The target is ropporin-1 isoform X2, from Tetrapoda.

Target sequence: MENLFPFNQVSGRLIIHVDELAHMWKVLNLPTDLFESVMNVGRFTEEIEWLKFLALACSSLGVTIAKTLKIICEVLSSDYDSGPPRIPFSTFQFLYTYIAEVDGEISASHVSRMLNYIEQEVIGPDGLIKVNDFTQNPRVRLE

Starting nanobody, numbered sequentially along the chain: QVQLQESGGGLVQAGGSLRLSCAASGNFLDFLVMGWYRQAPGKEREFVAAINIFGETKYADSVKGRFTISRDNAKNTVYLQMNSLKPEDTAVYYCASGSRDYWGQGTQVTVSS

Backbone model:
């Protein structure tokens, strides 16, 4: 089978069919009403961007934005040394923008300023962000 | 919150097999990726294998074809089937979360020649 969920993913746009995701949800013994709620809130249909689904599921469980980003970074990272996982800025930008849109209380101008700050002040020289660098930065609003 | 417990280590002759288990407890969101690492005496800890909740796997080159990682999502348990063991596989084997923030205490595998 082709590697549908590569550990070294640089995009949050991997697609999973709803039947496969629902099967996994059942295997994990997770609440069916939570699955249905996430599907409805996210307006997902048959082909699902699974990173968006995961982010919204975390939000529905009361997980903070910071913890949600950390969880997704863990899934996407192929960095198997003992250091904290890292993700490309473009992946962070995609996820943060999406989570802020779903939240509805974070303005577009705030998102833009925060992303610009992170790109200029937090990104390492290789274009990657360590999860802890942005979650522990007092200028970054991750709720 | 995450707790990881390895088991299944022991002494085995070269060419033999062992199956390691890692039972995980805590929120499933902390187990989306799980991995095995090992540390031989006098060496640095090295990656062995990893698996995600969809069953996709990665292996270190040194173990490909001999080791198989698998998981039982319903039990929150990850397994490492080790076949064709060599003396150089002797190490303490650790289970870790994908973030590597959480580690088990390790289980000793000793392969005699």

All structures and binding changes here come from a computational model, and none has been measured.

## Round 1: D30I

For the D30I variant, we'd expect weaker binding than for the starting design, our first reference. Asp30, in the binder's CDR1 loop, forms a salt bridge with the target's Lys67. Isoleucine has no charge to offer the lysine, and the model cannot place this variant with confidence. The lost pairing is the likely cost, so Asp30 stays.

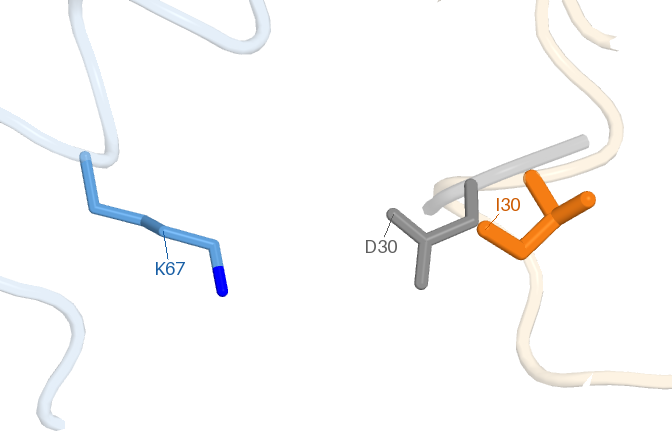
D30I beside the target's Lys67, with the old side chain in gray, the new one in orange and target residues in blue. Throughout, dashed lines are the polar contacts of just the one model drawn; the text follows the consensus of the predictions, so the two can differ.

## Round 2: R100F

With R100F, the binder's predicted hold on the target is weaker. Arg100, in CDR3, hydrogen-bonds to the backbone of Asp79, Tyr80 and Asp81 in a target loop, and lies against Tyr80, Asp81 and Ser82. Phenylalanine keeps the bulk, but its ring cannot donate hydrogen bonds. No reliable pose emerges, and we can only infer that this acidic loop needs more than a surface to rest on.

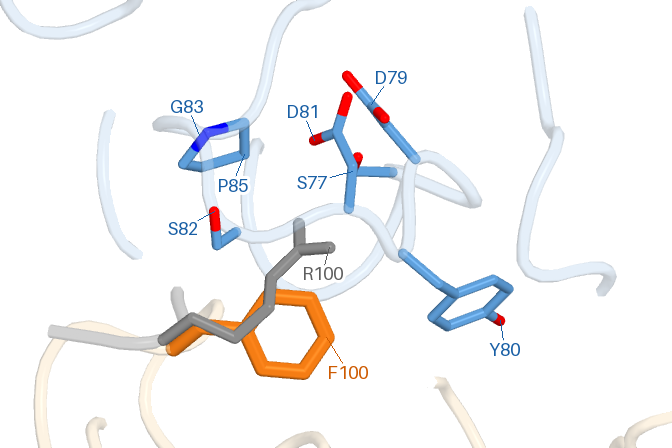
R100F, laid onto the reference pose, by the target loop from Asp79 to Pro85.

## Round 3: F28I

F28I is predicted to have little effect on binding. Phe28 in CDR1 touches the target's Leu28 and Leu30, while the smaller isoleucine reaches only Leu28. A hydrophobic side chain of either shape appears to serve here. With nothing gained, the reference keeps Phe28.

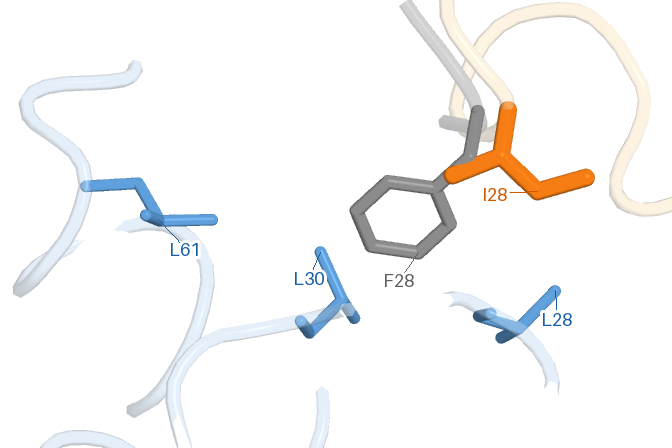
F28I near the target's Leu28, Leu30 and Leu61.

## Round 4: R100G

If the binder takes on R100G, its engagement with the target will likely be impaired. Glycine removes the entire side chain that bonded to the backbone of the target's Asp79, Tyr80 and Asp81, and it makes CDR3 more flexible. The variant's placement is uncertain, but either change could contribute. Arg100 remains.

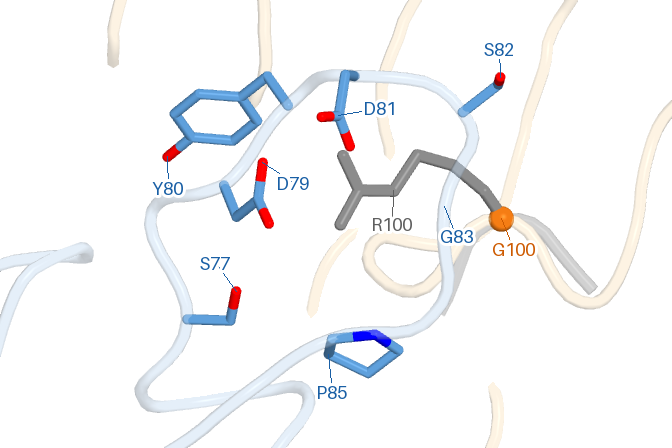
R100G, overlaid on the reference pose, with the target's Asp79, Tyr80, Asp81 and Ser82.

## Round 5: G98E

A quick computed pass on G98E suggests that it hurts binding badly. Gly98 in CDR3 only grazes the target's Glu74. Glutamate brings both bulk and negative charge close to that acidic residue, so crowding and repulsion are both plausible. Without a dependable pose we can't separate them, and the swap is dropped.

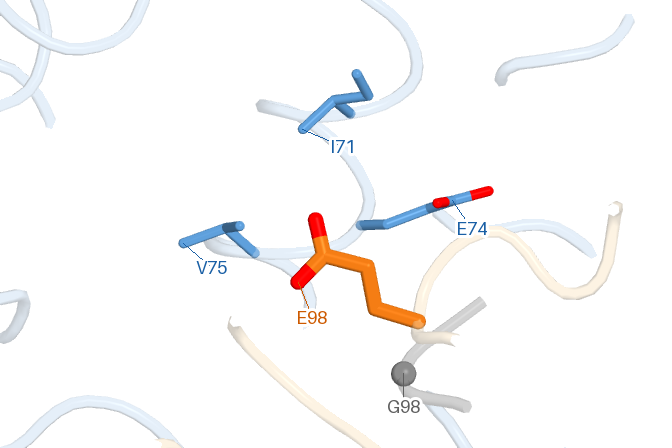
G98E beside the target's Ile71, Glu74 and Val75.

## Round 6: F54N and R100Y

For the variant with F54N and R100Y, we'd expect binding to fall below the reference's. Phe54 in CDR2 nestles among the target's Phe5, Ile16, Met24 and Trp50, a hydrophobic cluster that would hardly suit a small, polar asparagine. Tyrosine at binder position 100 has a hydroxyl, but lacks arginine's charge and its spread of hydrogen-bond donors. The model finds no convincing arrangement, and either swap could be responsible. Neither is kept.

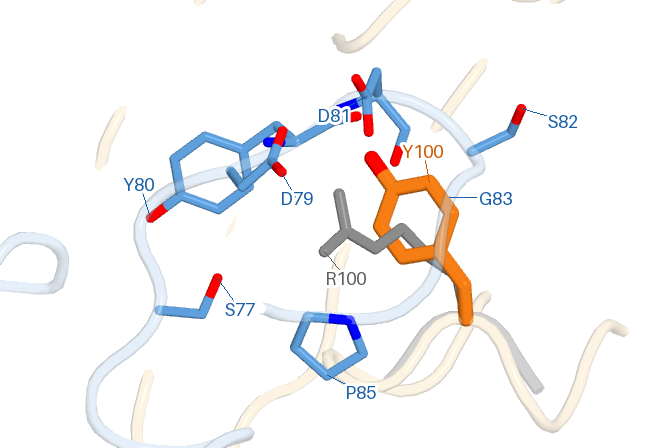
R100Y, placed on the reference pose, near the target's Asp79, Tyr80 and Asp81.

## Round 7: G98K

In the G98K variant, the modelled hold on the target is weaker. Lysine could in principle pair with the target's Glu74, which Gly98 just brushes, but the model gives no trustworthy pose to show it. Since both charges lose here, repulsion cannot be the whole story. The position may be short of space, or CDR3 may need glycine's backbone freedom. Gly98 stays.

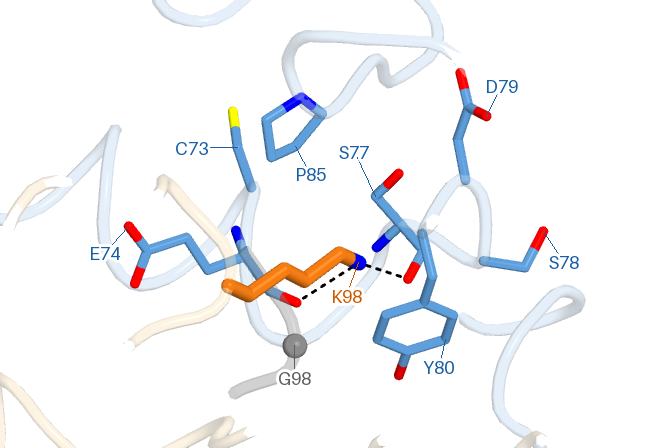
G98K with the target's Glu74, Ser77, Asp79 and Tyr80.

## Round 8: D101N

D101N weakens predicted binding. Asp101 in CDR3 makes a salt bridge with the target's Lys70, while also sitting near the like-charged Glu74. Asparagine keeps the shape and removes the charge, which should end both attraction and repulsion. The pose is unresolved, but the result suggests that the attraction is worth more, and Asp101 is retained.

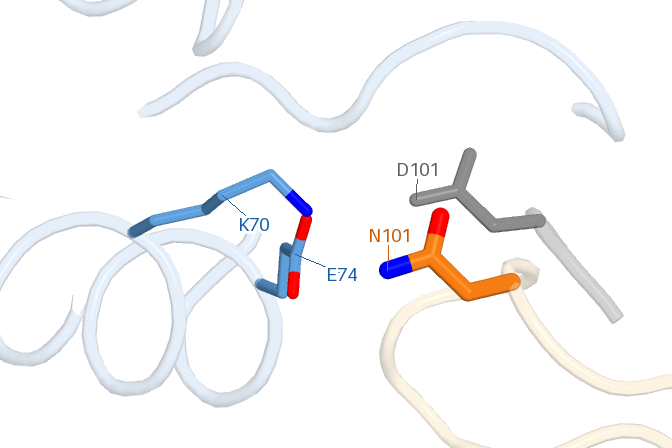
D101N near the target's Lys70 and Glu74.

## Round 9: V33Y

With V33Y, engagement with the target will likely be severely impaired. Val33 in CDR1 meets the target's Val75, one compact hydrophobic side chain against another. Tyrosine is far larger and may simply not fit, though the variant has no firm placement in which to check. The reference is unchanged.

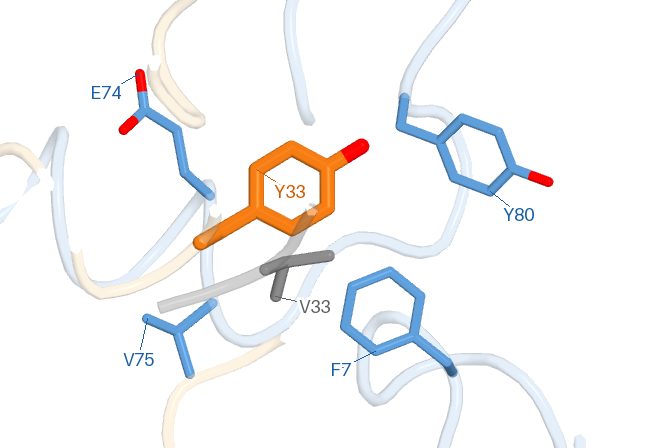
V33Y among the target's Phe7, Glu74, Val75 and Tyr80.

## Round 10: N52Q

On a computed pass, N52Q seems to help binding a great deal. Asn52 in CDR2 rests against the target's Phe7. Glutamine carries the same amide on a chain one carbon longer, and it trades that contact for a hydrogen bond to the backbone of the target's Val75. The extra reach probably makes the bond possible.

Other parts of the interface adjust too. The binder's Ile53 picks up the target's Leu28, and its Asp101 no longer sits close to Glu74. The gain may therefore reflect a better overall seating as well as the new bond. This variant becomes the reference.

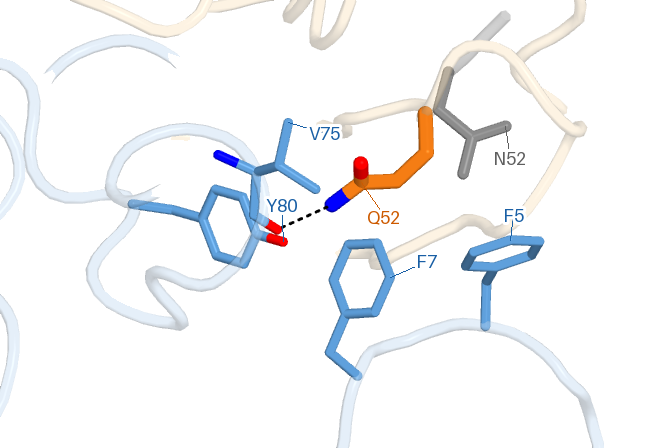
N52Q with the target's Phe5, Phe7, Val75 and Tyr80.

## Round 11: L29F and R100N

For L29F together with R100N, we'd expect much weaker binding than the new reference's. Leu29 in CDR1 fits against the target's Cys58 and Ile71, where a rigid phenyl ring could be awkward. In this reference, Arg100 bonds to the backbone of the target's Asp79, Asp81 and Gly83 and lies along Tyr80, Ser82 and Pro85. Asparagine is probably too short to span that loop. The model can't settle on a pose, the blame can't be divided, and both swaps are discarded.

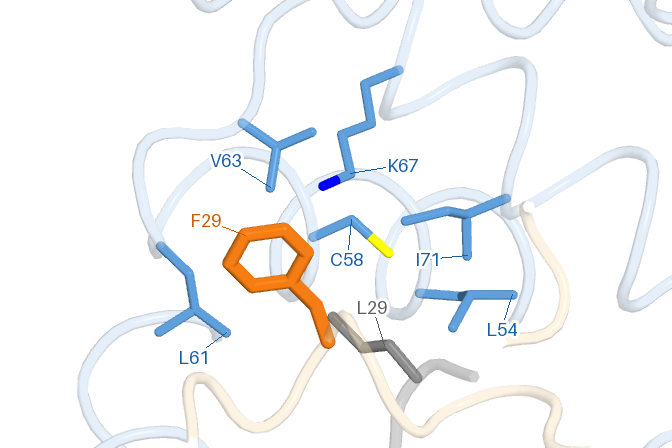
L29F near the target's Leu54, Cys58, Leu61 and Ile71.

## Round 12: F54L and E56S

With F54L and E56S, both in CDR2, the binder's predicted hold is stronger. Leu54 touches the same target residues that Phe54 does in the reference: Ile16, Met24 and Trp50. The cluster thus seems to accept a hydrophobic side chain without a ring. Glu56 leans on the target's Leu4, whereas Ser56 has no consistent partner.

The contacts don't explain the gain. Leucine may fit more comfortably, or shedding a negative charge may help against an acidic target, but neither swap is tested alone. Both join Gln52 in the new reference.

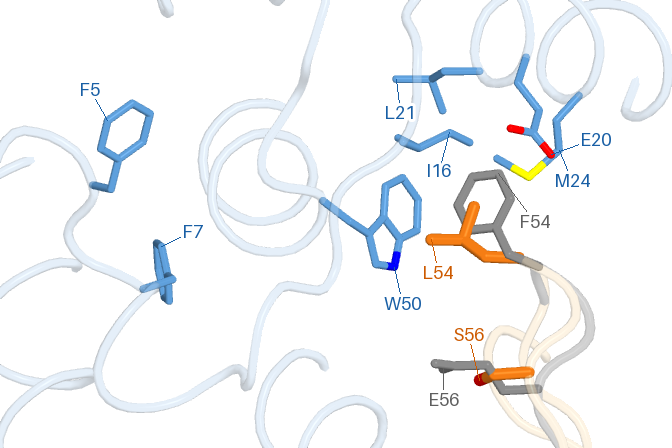
F54L and E56S, with target residues including Ile16, Met24 and Trp50.

## Round 13: V33N and L54F

Combining V33N with L54F weakens modelled binding. Asn33 gives up valine's hydrophobic contact with the target's Val75 and instead hydrogen-bonds to the backbone of Glu74. The restored Phe54 keeps the target's Ile16, Met24 and Trp50 and adds Leu21.

New contacts evidently don't guarantee a better prediction. Burying a polar amide where valine sat may be costly, or phenylalanine may fit less well than leucine. The pair leaves this open, and Val33 and Leu54 stay.

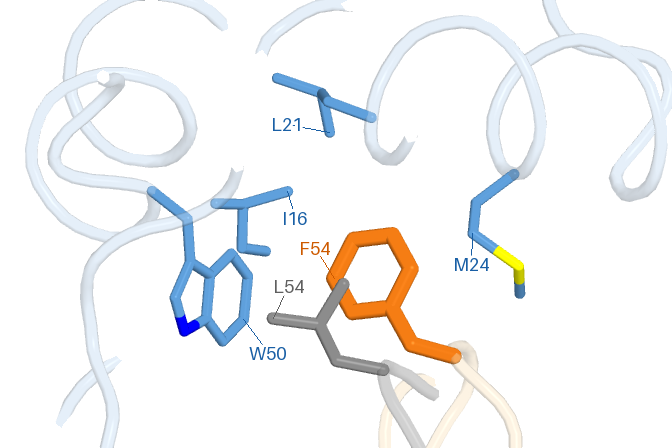
L54F among the target's Ile16, Leu21, Met24 and Trp50.

## Round 14: R100G

If the current reference takes on R100G, its engagement will likely be greatly impaired. Gly100 makes no lasting contact with the target, so the backbone bonds to Asp79, Asp81 and Gly83 vanish.

The whole binder also shifts. Its framework residues Tyr37 and Trp103 lose the target's Ser82, and its Leu29 moves from Ile71 to Leu61. The binder's Val33 gains Tyr80 and its Phe47 gains Asp81, without making up the loss. Arg100 appears to help position the rest of the interface, and it is kept.

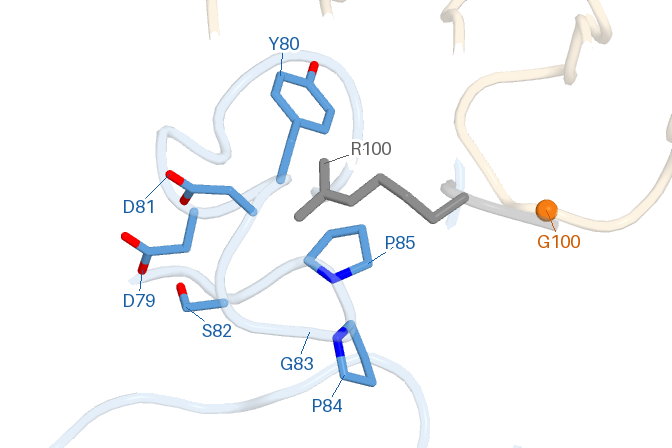
R100G beside the target loop from Asp79 to Pro85.

## Round 15: S99R

A quick pass on S99R predicts that it hurts binding heavily. Ser99 in CDR3 sits against the target's Glu74. Arginine forms a salt bridge with that glutamate and also reaches the target's Lys70, but the binder's Asp101 loses its own bridge to Lys70. The binder's Tyr37 also loses its close fit with Tyr80 and Ser82.

New backbone bonds, from the binder's Lys58 to Ser78 and from Arg100 to Tyr80, don't compensate. A large cation next to Lys70 probably disrupts more than it adds, so Ser99 remains.

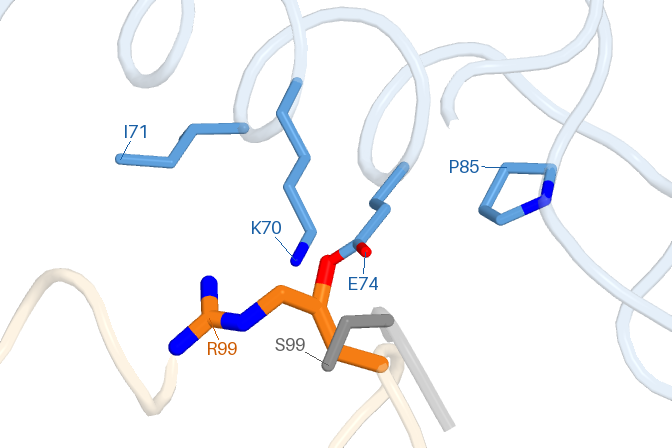
S99R with the target's Lys70, Ile71, Glu74 and Pro85.

## Round 16: R100W and D101N

For the variant carrying R100W and D101N, we'd expect binding far below the reference's. Trp100 touches only the target's Tyr80, with none of arginine's backbone bonds, and Asn101 makes just a glancing contact with Lys70 in place of the salt bridge.

On the framework, Tyr37 loses its snug contact with the target's Tyr80 and Ser82, and Trp103 loses Ser82. The binder's Val33 and Gln52 gain contacts with Tyr80, and its Lys58 bonds to the backbone of Ser78, but these fall short. D101N was unfavorable alone in round 8, so both swaps may contribute. Neither is carried forward.

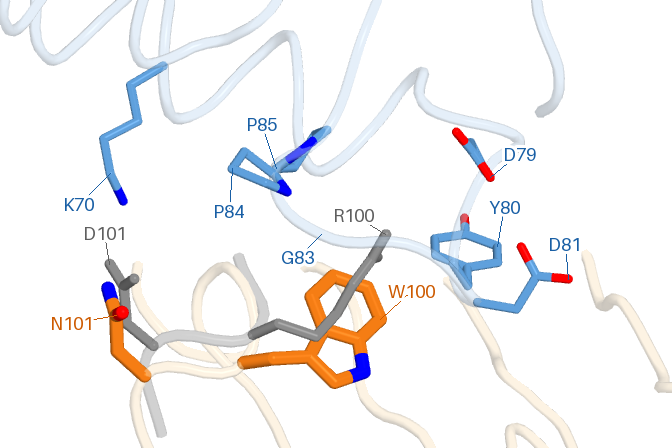
R100W and D101N near the target's Lys70, Asp79, Tyr80 and Asp81.

## Round 17: L32S and R100N

With L32S and R100N, the computed hold on the target is much weaker. Leu32 in CDR1 lies against the target's Leu54 and Val75, a hydrophobic surface that serine would cover poorly. Asn100 again lacks the length and charge that arginine brings to the loop around Asp81. The model offers no credible pose, and we can't say how much each swap costs. The reference stands.

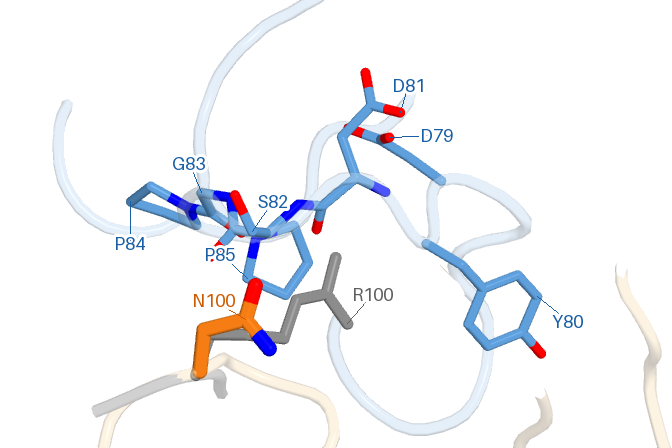
R100N, superimposed on the reference pose, by the target loop from Asp79 to Pro85.

## What the predictions favor

The best design is the round 12 variant, carrying N52Q, F54L and E56S. Its interface is modelled with confidence, and its predicted binding is far stronger than the starting design's.

Final sequence: QVQLQESGGGLVQAGGSLRLSCAASGNFLDFLVMGWYRQAPGKEREFVAAIQILGSTKYADSVKGRFTISRDNAKNTVYLQMNSLKPEDTAVYYCASGSRDYWGQGTQVTVSS

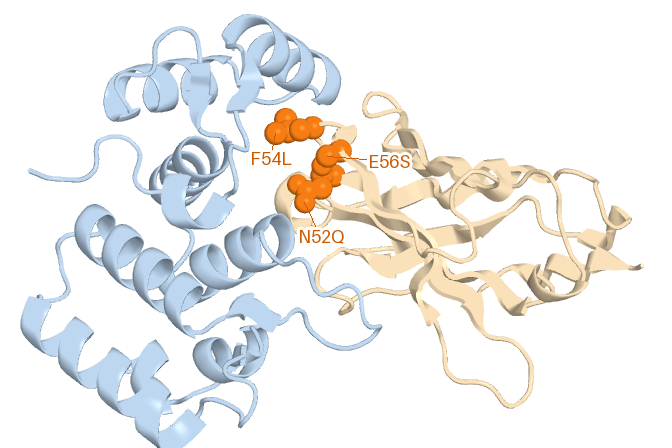
The final complex, with the target in pale blue, the binder in pale orange and the side chains changed from the start as orange spheres.

At the target's loop from Asp79 to Pro85, the predictions favor arginine at binder position 100, where it can reach along the backbone and donate hydrogen bonds. Every variant that replaces it fares worse. Around it, the binder's Tyr37, Phe47, Ala50 and Lys58 meet Tyr80, while Tyr37, Arg45 and Trp103 meet Ser82.

On the target's helices, they favor aspartates at binder positions 30 and 101, paired with Lys67 and Lys70, and glutamine at 52, bonded to the backbone of Val75. Hydrophobic side chains carry much of the rest: Leu29 against the target's Ile71, Leu32 and Val33 around Val75, Ile53 against Met24 and Leu28, and Leu54 against Ile16, Met24 and Trp50. Leu54's advantage is seen only together with Ser56, and position 28 accepts either phenylalanine or isoleucine.

The predictions discourage long, charged side chains at binder positions 98 and 99, a bulky ring at 33, and neutralizing either aspartate. Variants with polar residues at 32, 33 or 54 also lose, though each carries a second swap. Above all, they disfavor a new hydrogen bond or salt bridge that comes at the expense of the contacts already holding the binder in place.